# Side-chain replacements in a minibinder against a helix-turn-helix protein

The target was a helix-turn-helix protein from Pseudomonadota, possibly just one domain of it.

Target sequence: MEPSQFRAWRKSMGYKQKEAAERLGLKKRMIQYYEKGDRDGKPVEIPKSVRLACYALSKGISDFDGEKPLKLEL

Starting binder sequence: SSPSERIREEIERIMADALARLEREEKGPKGRRRVREARANFRELLEMLRAEKHLENLARHARKFRSMSAEEVLDILN

Computed backbone of the complex, before any changes:
């Protein structure tokens, strides 16, 4: 997931950076690093957990309480 | 036209009206700069959105921008 794709996702959801941080359980500064792709001159990659959370939010899933695990089909 | 083209056209129409409103409400050089940035950012956003789900999400929020404050809309787009 590229920084520009993450920024586009956030805007498509109608989130300000602060709201995206709250919805993902992150600090606003982390959203800024992901959208820039850089922290103090070093590359920043968007973790798989964050990418999966973005997908869940896009589908209207805001949280998971751990009571009923999803069945995976391969 | 395809469903994706209709959705894009609706988003463009709604956002043109919303950005024109923001231009009337935002005064001074700083406010005008934020609106110019928002226009550019909106065009970029539409170019980047490929998935129909993301377009549907954007259309839903674009319809809400009519009743949102200029500050809120600018914070989303910028």
């Amino acid at each position: 997931m590229e920084p520009s794709q993450f920024r586009a996702w956030r805007k498509s959801m109608g989130y300000k950076q602060k709201e995206a941080a709250e919805r993902l359980g992150l600090k606003k500064r982390m959203i800024q690093y992901y959208e820039k792709g850089d922290r103090d001159g070093k590359p920043v990659e968007i973790p798989k957990s964050v990418r999966l959370a973005c997908y869940a939010l896009s589908k209207g899933i805001s949280d998971f309480d751990g009571e009923k695990p999803l069945k995976l089909e391969l | 036209s395809s469903p994706s083209e209709r959705i894009r056209e609706e988003i463009e129409r709604i956002m043109a009206d919303a950005l024109a409103r923001l231009e009337r409400e935002e005064k001074g050089p700083k406010g005008r700069r934020r609106v110019r940035e928002a226009r550019a950012n909106f065009r970029e956003l539409l170019e980047m959105l490929r998935a129909e789900k993301h377009l549907e999400n954007l259309a839903r929020h674009a319809r809400k921008f009519r009743s949102m404050s200029a500050e809120e809309v600018l914070d989303i787009l910028n």

Every structure and every effect on binding described here was computed, not measured.

## Trial 1: L49H/N57S

In the starting binder, loop residue L49 rested against target S12, and N57 in helix 3 against target M13. Applied to that design, L49H/N57S was predicted to disfavor binding. The variant had no reliable bound structure, so the cause was unclear, and neither replacement was kept.

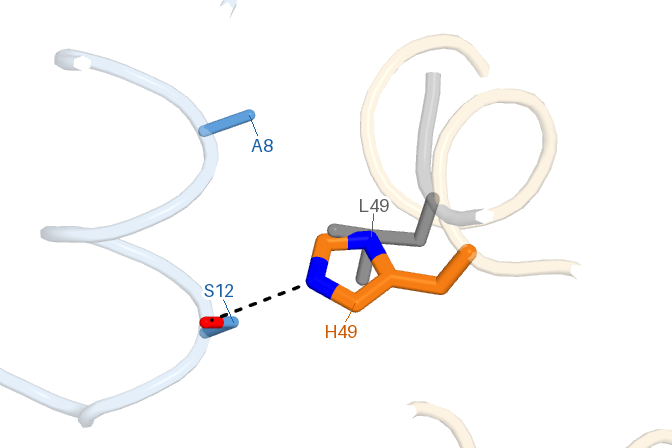
L49H near target A8 and S12, with the old side chain gray, the new one orange and target residues blue. These views use one predicted model apiece and draw its polar contacts as dashes; the text goes by what most predictions agree on, which may be fewer bonds.

## Trial 2: H61I/I76F

Binder H61 in helix 3 touched target M13 and G14, hydrogen-bonding to the M13 backbone. Binder I76 in helix 4 contacted target G14 and K16, and its backbone bonded to target R10. The binder with H61I/I76F badly underperformed the start in the prediction and could not be placed with confidence. Losing a polar side chain at 61 or adding bulk at 76 could have been responsible.

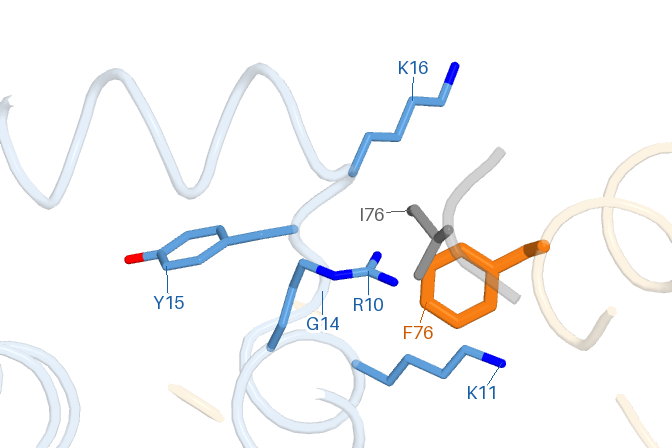
I76F with target R10, K11, G14, Y15 and K16.

## Trial 3: K53M

Binder K53 in helix 3 only grazed target S58. In the model, K53M appeared to leave the binder far better at binding the target, making this the best design so far. M53 settled against target Y55, S58 and K59, while binder R60 picked up target L74. Methionine probably suited the tyrosine ring and the hydrocarbon part of K59 without bringing a like charge near that lysine.

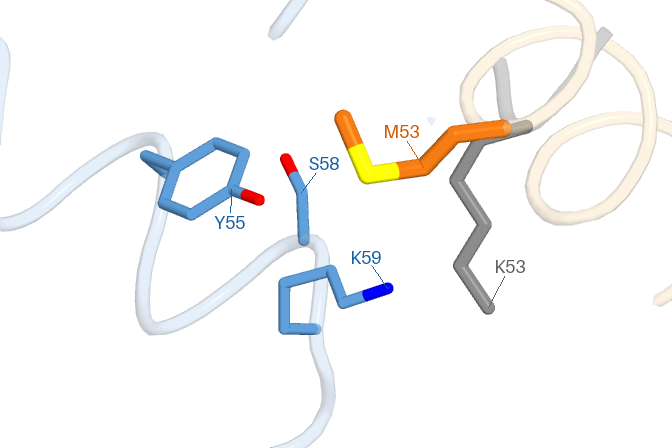
K53M with target Y55, S58 and K59.

## Trial 4: L45Y

Binder L45 in helix 2 lay against A8 and K11 on a target helix. The predicted outcome for L45Y, compared with the best design so far, was a large loss. No dependable complex emerged, but tyrosine may have been too big to sit so close to that helix.

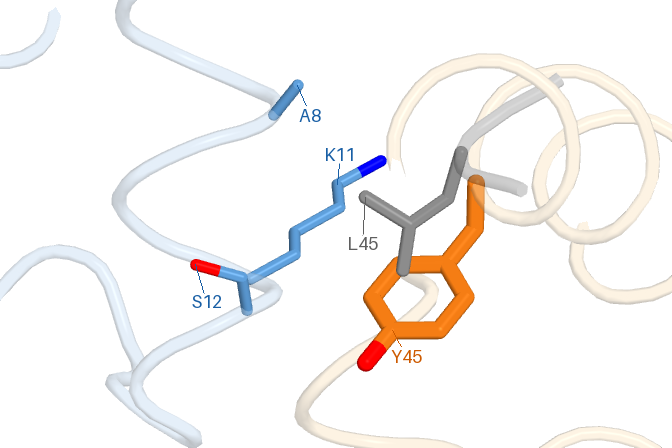
L45Y laid onto the earlier design's pose, with target A8, K11 and S12.

## Trial 5: L45Q/M48N

In binder helix 2, L45 covered target A8 and K11, and M48 covered target S4, Q5 and A8. When L45Q/M48N was modeled, it appeared to impair binding severely. The bound arrangement was uncertain. Two polar amides plausibly spoiled a nonpolar patch around target A8, though their separate effects were unknown.

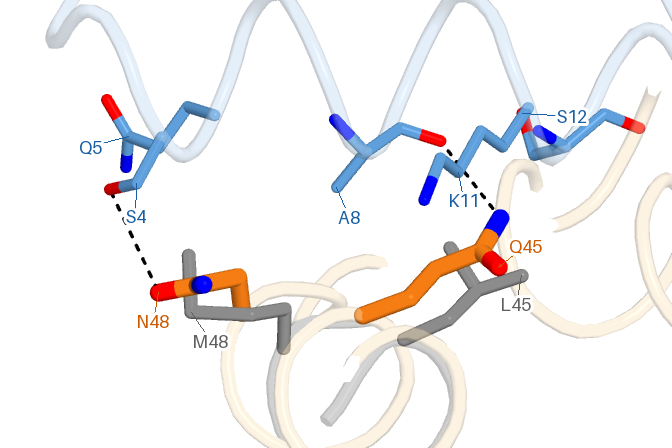
L45Q/M48N with target S4, Q5, A8, K11 and S12.

## Trial 6: E72W

Binder E72 in helix 4 made only glancing contact with target K16. Applied to the best design so far, E72W disfavored predicted binding. W72 leaned on target K16 and E19, and binder D75 formed a salt bridge with K16, but binder R60 left target L74. The added contacts perhaps failed to offset that loss or the removal of a negative charge near K16.

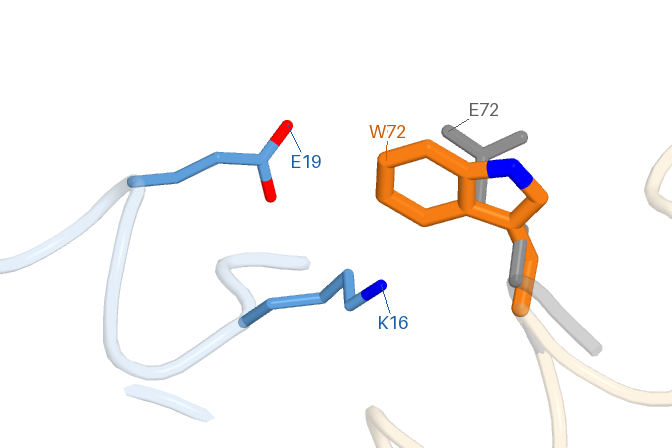
E72W with target K16 and E19.

## Trial 7: H61K

Binder H61 lay against target M13 and G14, with a hydrogen bond to the M13 backbone. The binder with H61K was predicted to underperform the best design so far by a wide margin. K61 retained only the G14 contact, although binder H54 gained a hydrogen bond to target S58. The long, flexible lysine probably could not hold its donor group against the target backbone.

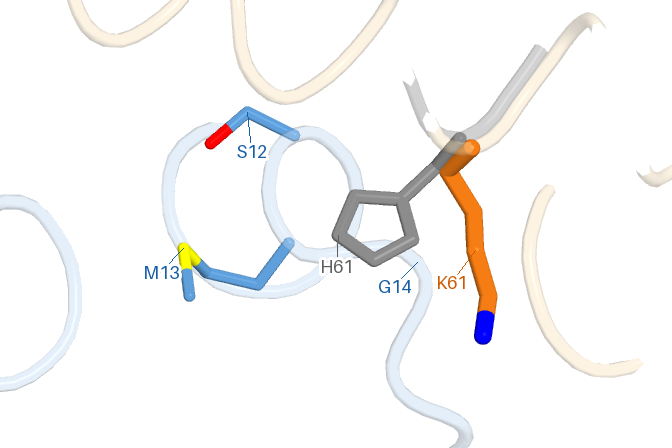
H61K with target S12, M13 and G14.

## Trial 8: E9R/A18V

Binder E9 and A18, both in helix 1, had no consistent contact with the target. In the model, E9R/A18V appeared to leave the binder better at binding, and both replacements were carried forward with K53M. Neither new residue engaged the target steadily, so the contacts did not explain the gain, and neither could be credited alone.

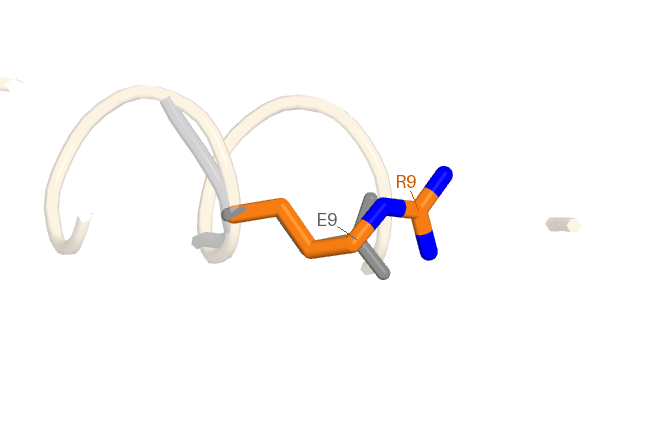
E9R, with no target residue close enough to be drawn.

## Trial 9: M53S

Binder M53 sat against target Y55, S58 and K59. The computed binding outcome for M53S, relative to the best design so far, was a large loss. S53 merely brushed K59, and a backbone hydrogen bond from binder N78 to target R7 disappeared. Serine was presumably too short to cover this patch, suggesting that methionine had done more than remove the original lysine's charge.

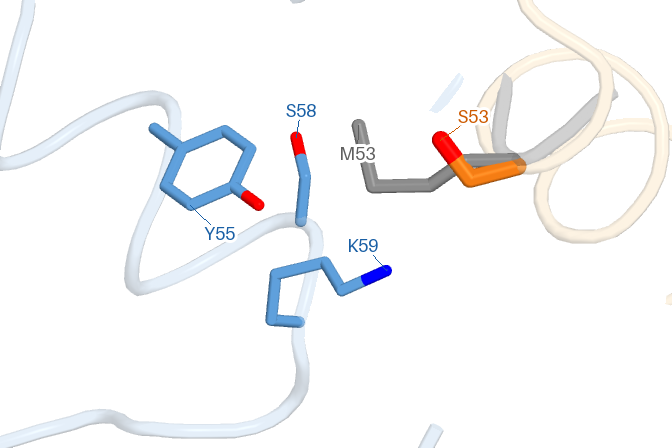
M53S with target Y55, S58 and K59.

## Trial 10: H61T

Binder H61 still touched target M13 and G14 and bonded to the M13 backbone. The replacement modeled here was H61T, and it appeared to enhance binding, so it joined the best design so far. T61 hydrogen-bonded to the backbones of target S12 and G14 and stayed against G14.

Binder L49 lost its contact with target S12, and the backbone bonds from binder L58 to target S12 and binder N78 to target R7 also went. A short hydroxyl-bearing side chain seemingly fitted the end of this target helix well enough to outweigh those losses.

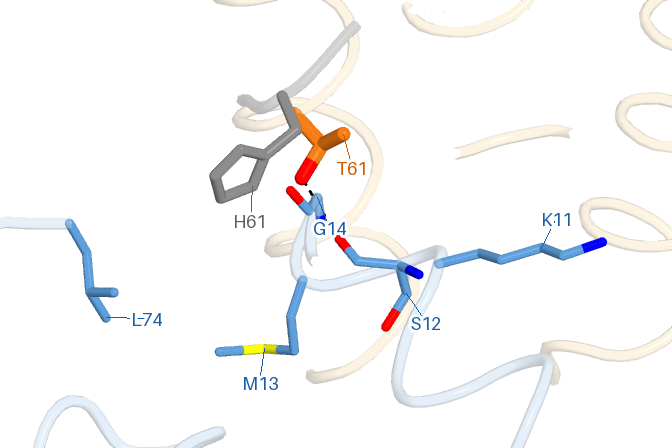
H61T with target K11, S12, M13, G14 and L74.

## Trial 11: I76V

Binder I76 now rested on target loop residues G14, Y15 and K16. Applied to the best design so far, I76V was roughly neutral for predicted binding and was not kept. V76 traded target K16 for K11 and made a backbone hydrogen bond to target R10. A slightly smaller branched side chain apparently served about as well.

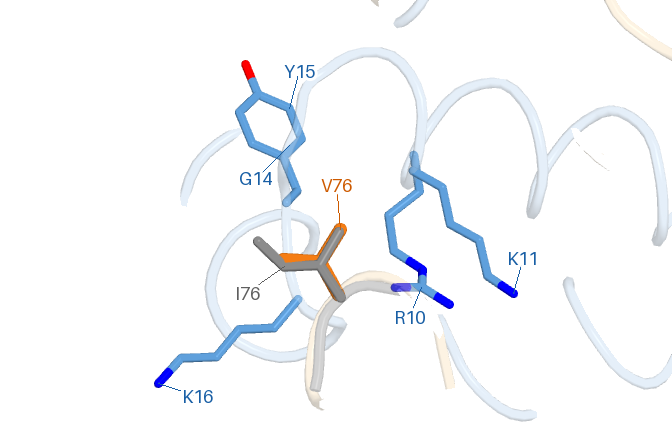
I76V with target R10, K11, G14, Y15 and K16.

## Trial 12: D75K

Binder D75 in helix 4 lay alongside target K16. The binder with D75K about matched the best design so far in predicted binding, and D75 stayed. K75 still touched K16 despite the nearby like charges, which suggested that charge mattered little at this position.

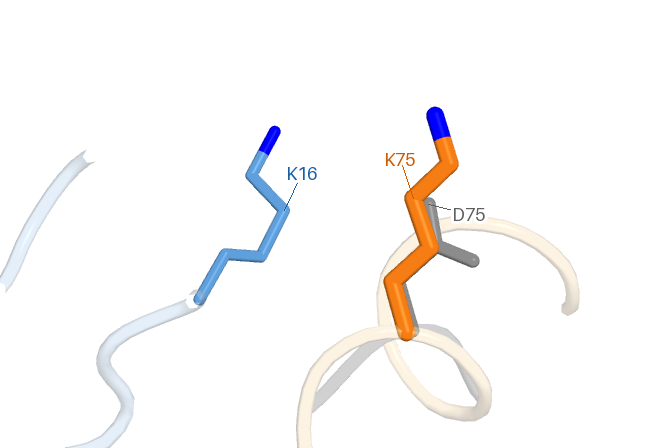
D75K with target K16.

## Trial 13: M48L/I76W

Binder M48 contacted target S4 and A8, while binder I76 contacted target G14, Y15 and K16. In the model, M48L/I76W appeared to leave the binder far worse at binding. L48 kept both partners, but W76 lost Y15. Binder R60 and D75 also let go of target L74 and K16, respectively, while binder L49 regained target S12. The bulky tryptophan seemed the likelier cause, though it was not tested alone.

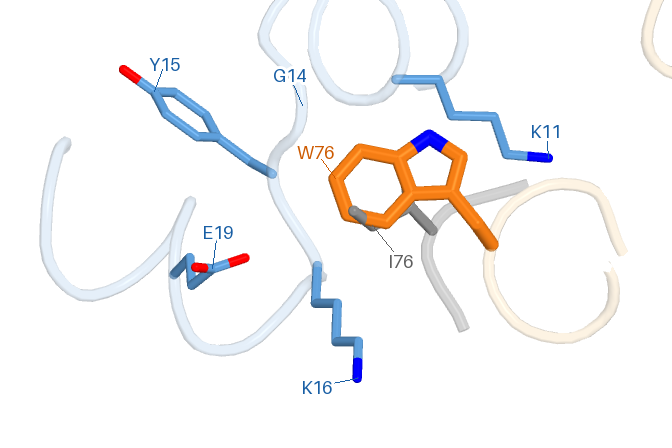
I76W with target K11, G14, Y15, K16 and E19.

## Trial 14: I76K/L77R

Binder I76 covered the target loop from G14 to K16, and the backbone of neighboring L77 hydrogen-bonded to target K11. Against the best design so far, the predicted outcome for I76K/L77R was a large loss. No trustworthy placement was found. Two added positive charges may have been repelled by target R10, K11 and K16, on top of any lost nonpolar contact.

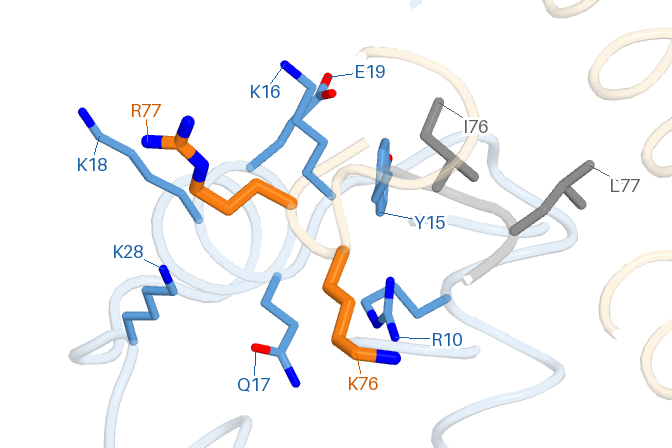
I76K/L77R laid onto the earlier design's pose, with target R10, Y15, K16, Q17, K18, E19 and K28.

## Trial 15: L77T

Binder L77 in helix 4 engaged target K11 through a backbone hydrogen bond. When modeled, L77T appeared to leave binding essentially unaffected, and it was not adopted. T77 kept that bond, and the backbone of binder N78 bonded to target R7 again. The side chain probably mattered little because the main chain made the contact.

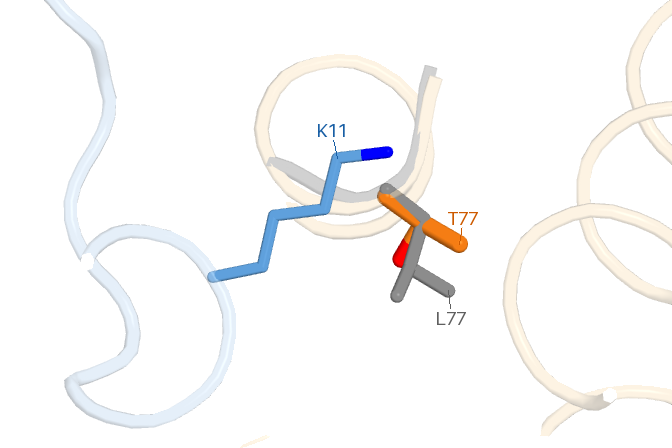
L77T with target K11.

## Trial 16: M53L/I76W

Binder M53 touched target Y55, S58 and K59, and binder I76 touched target G14, Y15 and K16. Applied to the best design so far, M53L/I76W was predicted to strongly disfavor binding. L53 preserved methionine's contacts, whereas W76 held only G14. New hydrogen bonds from binder N41 to target K11 and from the binder N78 backbone to target R10 did not compensate. Bulk at 76 was again the main suspect, without clearing M53L.

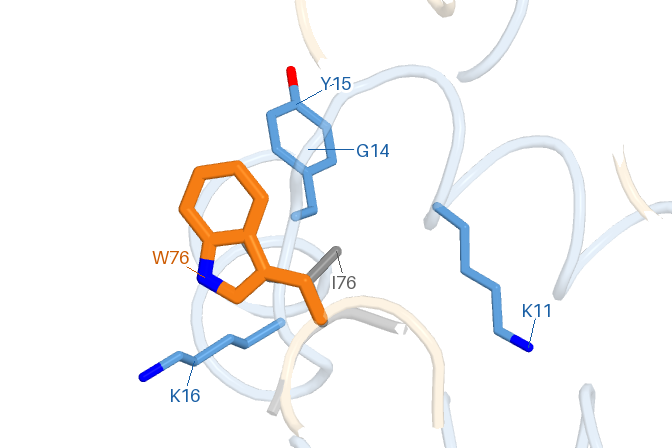
I76W with target K11, G14, Y15 and K16.

## Trial 17: E72D/I76P

In binder helix 4, E72 skimmed target K16 and I76 lay on target G14, Y15 and K16. The binder with E72D/I76P fell far short of the best design so far in predicted binding. Its position on the target was unresolved. Proline lacks a backbone NH and may have distorted the helix, although E72D could have contributed.

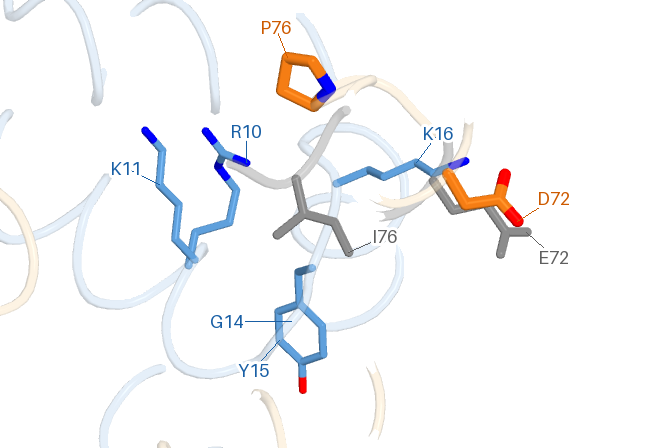
E72D/I76P laid onto the earlier design's pose, with target R10, K11, G14, Y15 and K16.

## The best design and what the predictions favored

The best design overall came from trial 10 and carried E9R/A18V/K53M/H61T. It was predicted to bind far better than the start, with a confidently modeled interface.

Final binder sequence: SSPSERIRREIERIMADVLARLEREEKGPKGRRRVREARANFRELLEMLRAEMHLENLARTARKFRSMSAEEVLDILN

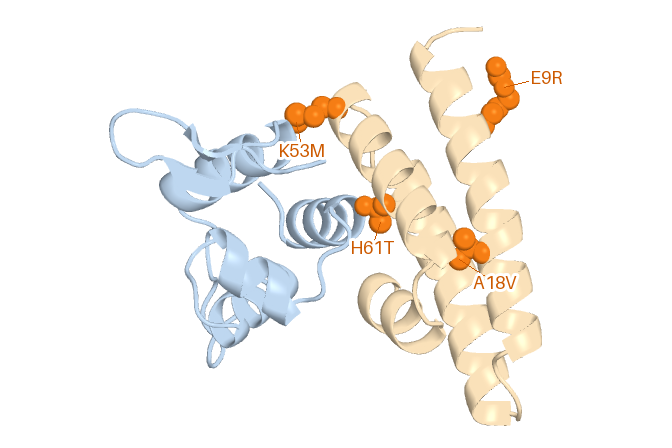
The final complex, with the target pale blue, the binder pale orange and side chains that differ from the start as orange spheres.

The clearest preferences lay in binder helix 3. At 53, the predictions favored a long nonpolar side chain against target Y55, S58 and K59, with methionine far ahead of lysine or serine. At 61, they favored a compact hydrogen-bonding residue facing the target backbone from S12 to G14, with threonine ahead of histidine and lysine far behind.

Binder L45 and M48 supplied nonpolar cover around target A8, and binder position 76 suited isoleucine or valine against the target loop at G14 and Y15. Binder positions 75 and 77 tolerated the single replacements tried, and the benefit of E9R/A18V remained unexplained.

The predictions argued against tyrosine at binder position 45 and tryptophan at 72. Less directly, because the replacements came in pairs, they also argued against L49H/N57S, polar amides at 45 and 48, aromatics or proline at 76, and positive charges at 76 and 77.